# Redesigning a nanobody against a Burkholderiales addiction module antidote protein

Target sequence: MKHTDWLNNKLKDDNFAAQYLTQAAQDLEPAVFIAALRHVVDARGGLAKVADVGNLSKASLYKAIPHSGQGNPTARTMFAALRASGLNLTFSAATQ

Starting nanobody, numbered sequentially along its chain: QVQLVETGGGLVQPGGSLRLSCAASGFNFKLGIFGWARQVPGKGLEWVSYIVLGFGTEYQDSVKGRFTISRDNAKSTVYLQMNSLKPEDTAVYYCATNSYNSSGYDEKESWGQGTQVTVSS

All structures and outcomes were computed from modelled interfaces, not measured.

## L31V+I33F+G56L

L31V+I33F+G56L left the modelled interaction about as strong as the start, which remained the running best. In CDR1, V31 exchanged target V32 for A31, and the larger F33 added target T4. In CDR2, L56 lay against target W6, F16 and Y20, where glycine had offered little. Binder N28 lost its hydrogen bond to target E29, so gains and losses may have cancelled.

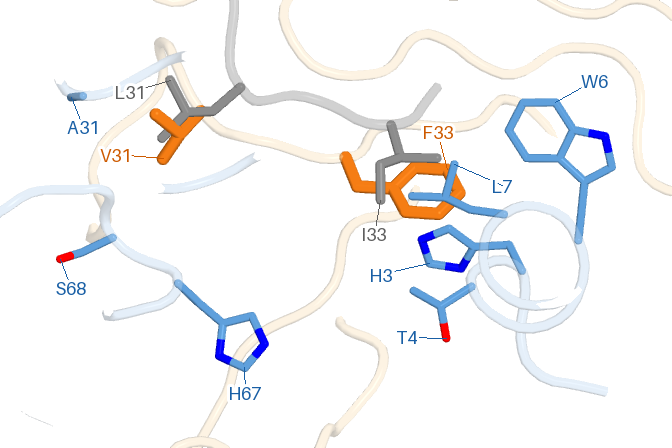
L31V and I33F near target H3, W6 and A31, with old side chains gray, new ones orange and target residues blue. Here and below, any dashes link polar atoms that lie close in one sampled model; some don't hold up in repeat predictions, and the text doesn't count them.

## L31Y+N98S+G104Q

L31Y+N98S+G104Q was expected to hurt binding greatly. Binder L31 had rested against target V32, A35 and S68, and the G104 backbone had bonded to target H67. Larger residues might have crowded either site, but the mutant could not be placed reliably, leaving the cause open.

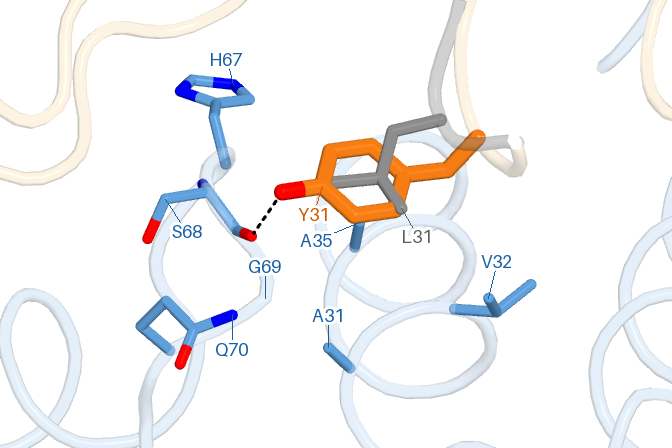
L31Y near target V32, A35 and S68.

## I33N+V52L+Y105I

With I33N+V52L+Y105I, the modelled interaction became far weaker, and no dependable binding arrangement emerged. Binder I33 and V52 had both covered target W6 and L7, while Y105 had met target Y62. A polar asparagine plausibly suited the hydrophobic patch poorly, although the other changes could have contributed.

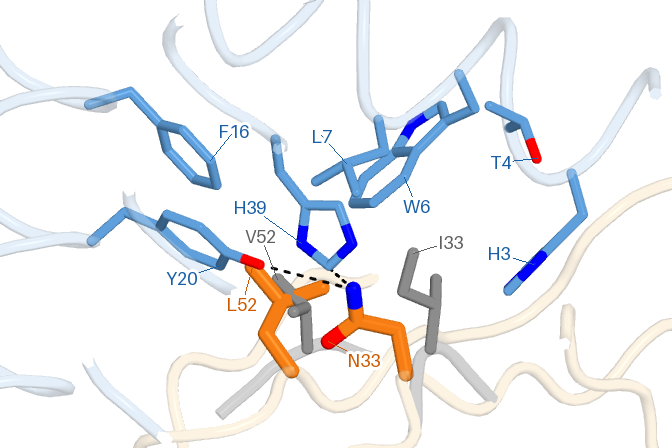
V52L and I33N near target W6, L7 and Y20.

## I33F+N98S

I33F+N98S weakened the modelled interaction. The F33 backbone and CDR3's S98 formed new hydrogen bonds to target H3, but binder A96 lost its own bond there, and L31 left target A35. The new bonds may have come at the expense of the existing fit.

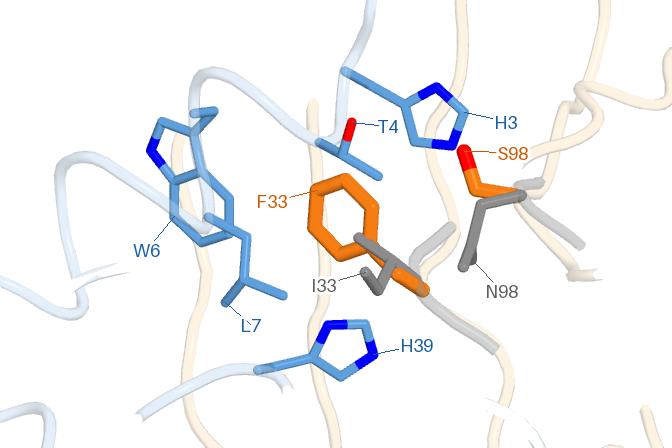
I33F and N98S near target H3 and T4.

## L53H+E58M+Y100L

L53H+E58M+Y100L was expected to hurt badly. Histidine brought polarity where binder L53 had nestled against target Y20, Q23 and A24. Methionine removed the carboxylate that had bonded to target W6, and L100 replaced a ring beside target H39 and H67. Without a trustworthy model of the complex, none could be singled out.

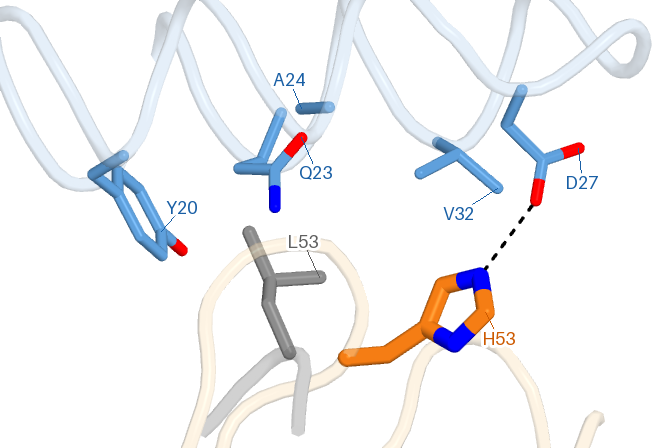
L53H near target Y20, Q23 and A24.

## N98L+Y100H

The modelled interaction got weaker with N98L+Y100H. In CDR3, L98 engaged target H3 and T4, which asparagine had only grazed, but H100 gave up target H39 and H67 for S68. Binder E107 also moved its hydrogen bond from target T4 to H39. The added packing apparently did not pay for this rearrangement.

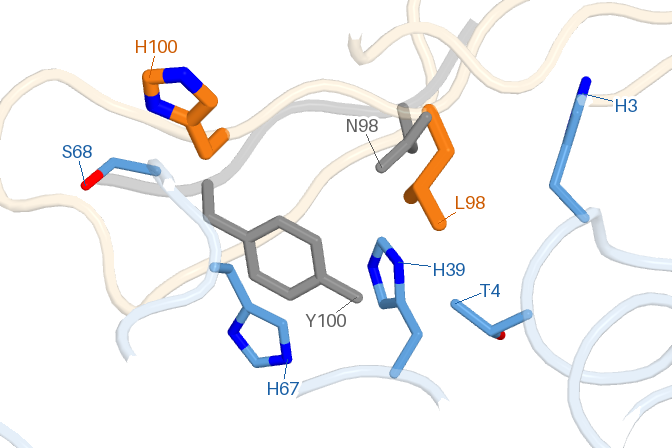
Y100H and N98L near target H3, T4, H39 and S68.

## G54K+G56L+Y105D

G54K+G56L+Y105D strengthened the modelled interaction and became the running best. Binder L56 took over target F16, Q19 and Y20 from F55, whose backbone now bonded to target Q23. K54 only brushed the target, and D105 lost tyrosine's contact with target Y62. Leucine against aromatic rings was a plausible benefit, but G56L had brought no net gain in the first mutant, so context probably mattered.

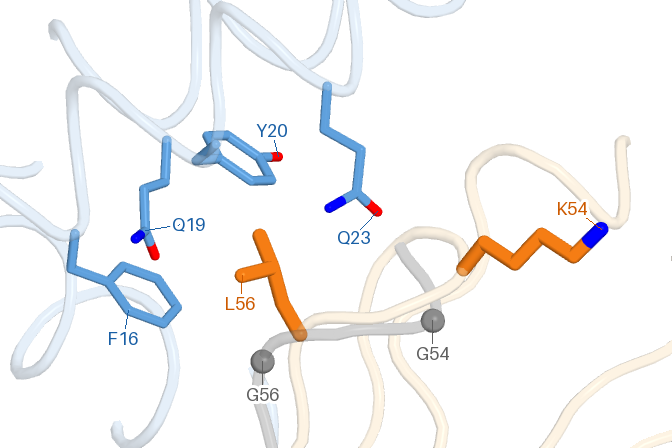
G56L and G54K near target F16, Q19, Y20 and Q23.

## F55T+Y100A

F55T+Y100A was expected to help, and both changes were carried forward. With L56 occupying phenylalanine's former patch, T55 kept the backbone bond to target Q23 and added one through its hydroxyl. The small A100 touched target H67 and S68, while binder D105 gained a salt bridge to target R38 and hydrogen bonds to H67. Removing the tyrosine ring may have let CDR3 settle differently.

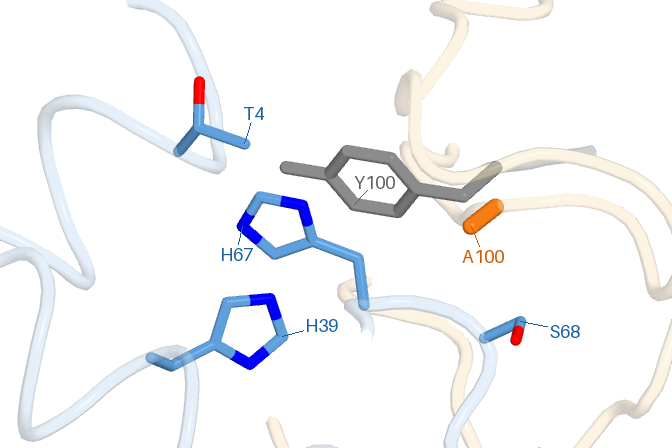
Y100A near target H39, H67 and S68.

## L31V+V52A+E107L

L31V+V52A+E107L made no appreciable difference to predicted binding and was not kept. V31 retained only target A35, A52 retained only target W6, and L107 stayed against target H39 and H67 without glutamate's hydrogen bond. Binder I33 gained target H39, but the contacts did not clearly explain why the losses were tolerated.

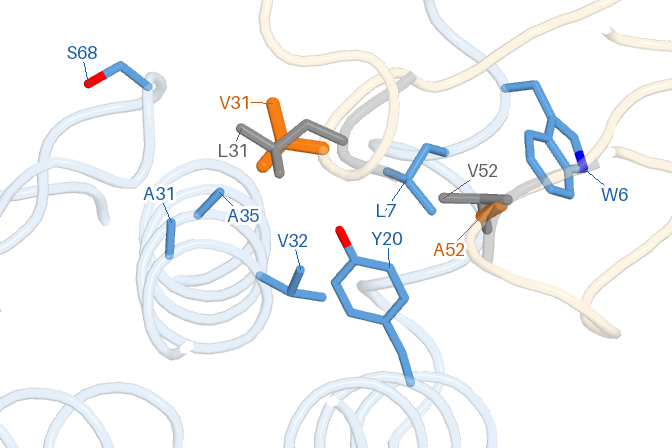
L31V and V52A near target W6, Y20 and A35.

## V52A+D106E+K108I

The modelled interaction grew stronger with V52A+D106E+K108I, which became the running best. In CDR2, A52 kept target W6 and Y20 but no longer reached L7. Neither CDR3 position touched the target consistently, before or after. The contacts did not explain the gain; an effect on loop shape was one possibility.

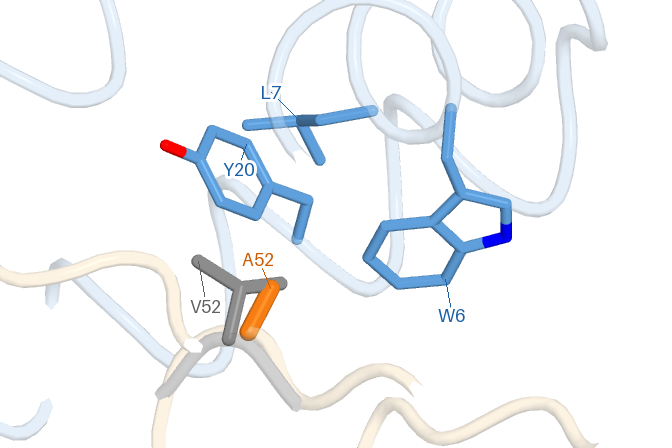
V52A near target W6, L7 and Y20.

## F34Y+T97R+E109D

F34Y+T97R+E109D made the modelled interaction much weaker. All three positions had bordered target H3. Y34 lost its faint contact, R97 remained marginal, and the shorter D109 largely withdrew. Binder I33 also left H3, and Y50 lost its hydrogen bond to the backbone of target M1, suggesting that the target's N-terminus had been unseated.

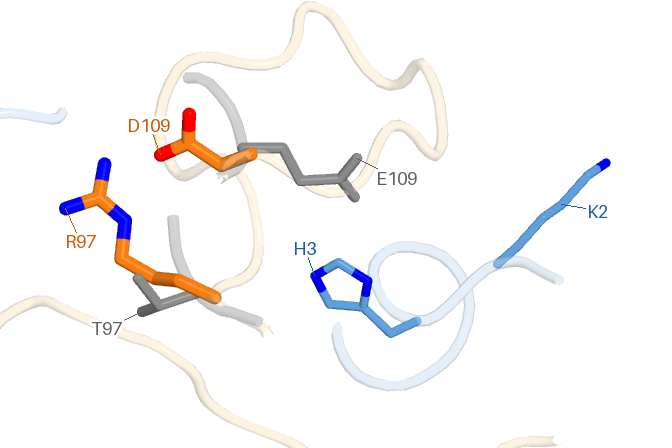
E109D and T97R near target K2 and H3.

## I33L+L56Y

I33L+L56Y was expected to hurt severely. L33 touched target H3 and L7 just as isoleucine had. Y56 kept leucine's partners, added target Q23 and bonded to the backbone of target Q19, while framework W47 lost target K2. These contacts gave no clear reason for so large a decline: a busier interface need not fit better.

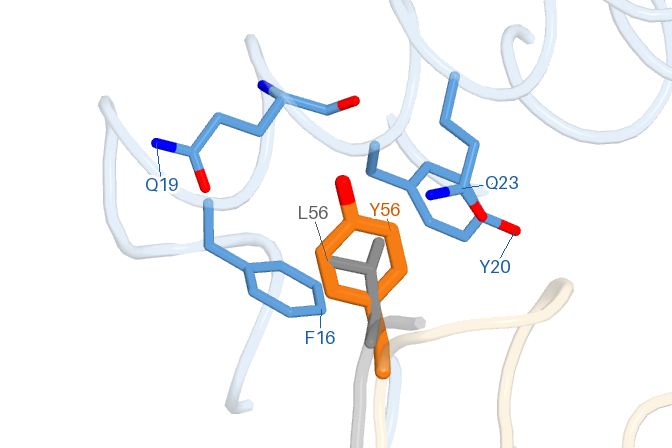
L56Y near target F16, Q19, Y20 and Q23.

## Y50W+T57R+E107D

Y50W+T57R+E107D gave a weaker modelled interaction. W50 preserved tyrosine's contacts, and R57 stayed peripheral. D107, one carbon shorter than glutamate, lost the hydrogen bond to target H39 and scarcely reached H67. That lost reach may have outweighed a new salt bridge between binder E58 and target K10.

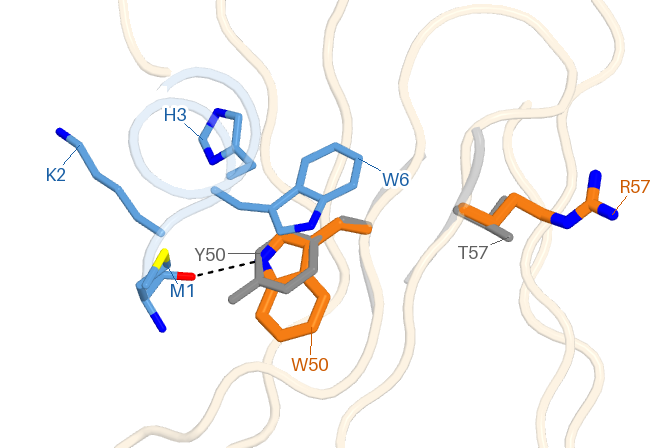
Y50W and T57R near target M1, H3 and W6.

## K30H+L31V+E58L

K30H+L31V+E58L sharply weakened the modelled interaction. H30 traded lysine's salt bridge with target D27 for a hydrogen bond to target E29, V31 lost target S68, and L58 could not hydrogen-bond to target W6. Binder I33 and Y50 again lost their respective links to target H3 and M1, so the damage may have been widespread.

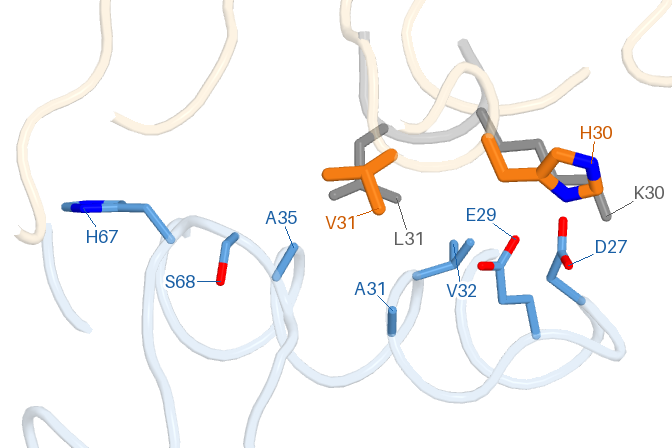
L31V and K30H near target D27, E29 and S68.

## K54L+T97L+N98Q

K54L+T97L+N98Q was expected to hurt a great deal. The changed residues kept their contacts, including the backbone bond from position 54 to target Q23. However, binder I33 left target H3, Y50 lost its bond to target M1, and D105 stopped packing against target H67. The harm therefore seemed indirect.

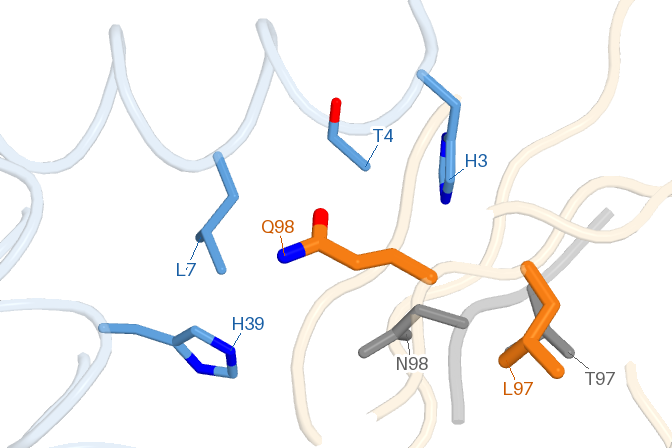
N98Q and T97L near target H3 and T4.

## A100N+E107Y

With A100N+E107Y, the modelled interaction got far weaker. N100 kept alanine's partners, and Y107 maintained the bond to target H39 while adding target T4. Binder L31 lost target A35. Two larger side chains near target H67 might have strained the fit, though the contacts alone did not establish this.

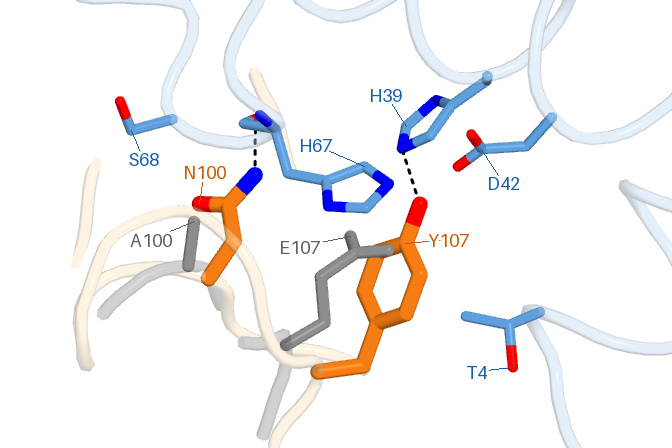
E107Y and A100N near target T4, H39 and H67.

## The final design and its lessons

The overall best carried V52A+G54K+F55T+G56L+Y100A+Y105D+D106E+K108I. Its interface was confidently modelled, and its predicted interaction was far stronger than the starting nanobody's.

Final sequence: QVQLVETGGGLVQPGGSLRLSCAASGFNFKLGIFGWARQVPGKGLEWVSYIALKTLTEYQDSVKGRFTISRDNAKSTVYLQMNSLKPEDTAVYYCATNSANSSGDEEIESWGQGTQVTVSS

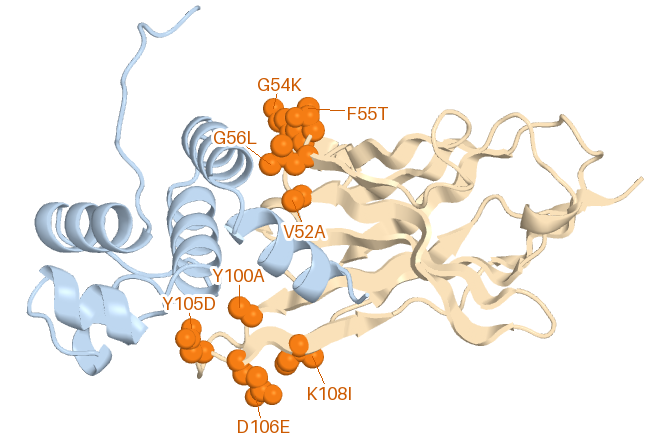
The final complex, with the target pale blue, the binder pale orange and side chains differing from the start as orange spheres.

Because changes always came in groups, the preferences at individual positions remained inferences. The predictions favored cradling the target's N-terminal stretch, M1 to L7, with hydrophobic and aromatic binder residues I33, W47 and Y50, plus E58 to accept a hydrogen bond from target W6. Along the target helix from F16 to A24, they favored leucines at binder positions 53 and 56 and a small polar T55 facing target Q23, with alanine sufficient at 52.

In CDR1, they favored a positive K30 opposite target D27 and an aliphatic residue at 31. In CDR3, they favored a small A100, an acidic D105 opposite target R38, and enough length at 107 to reach target H39 and H67.

They disfavored combinations that put tyrosine at 31, 56 or 107, or polar residues at 33 or 53, and every mutant altering binder T97 or N98 fared worse. Whenever binder I33 lost target H3 and Y50 lost its bond to target M1, predicted binding fell steeply, so the predictions favored preserving that grip over adding contacts elsewhere.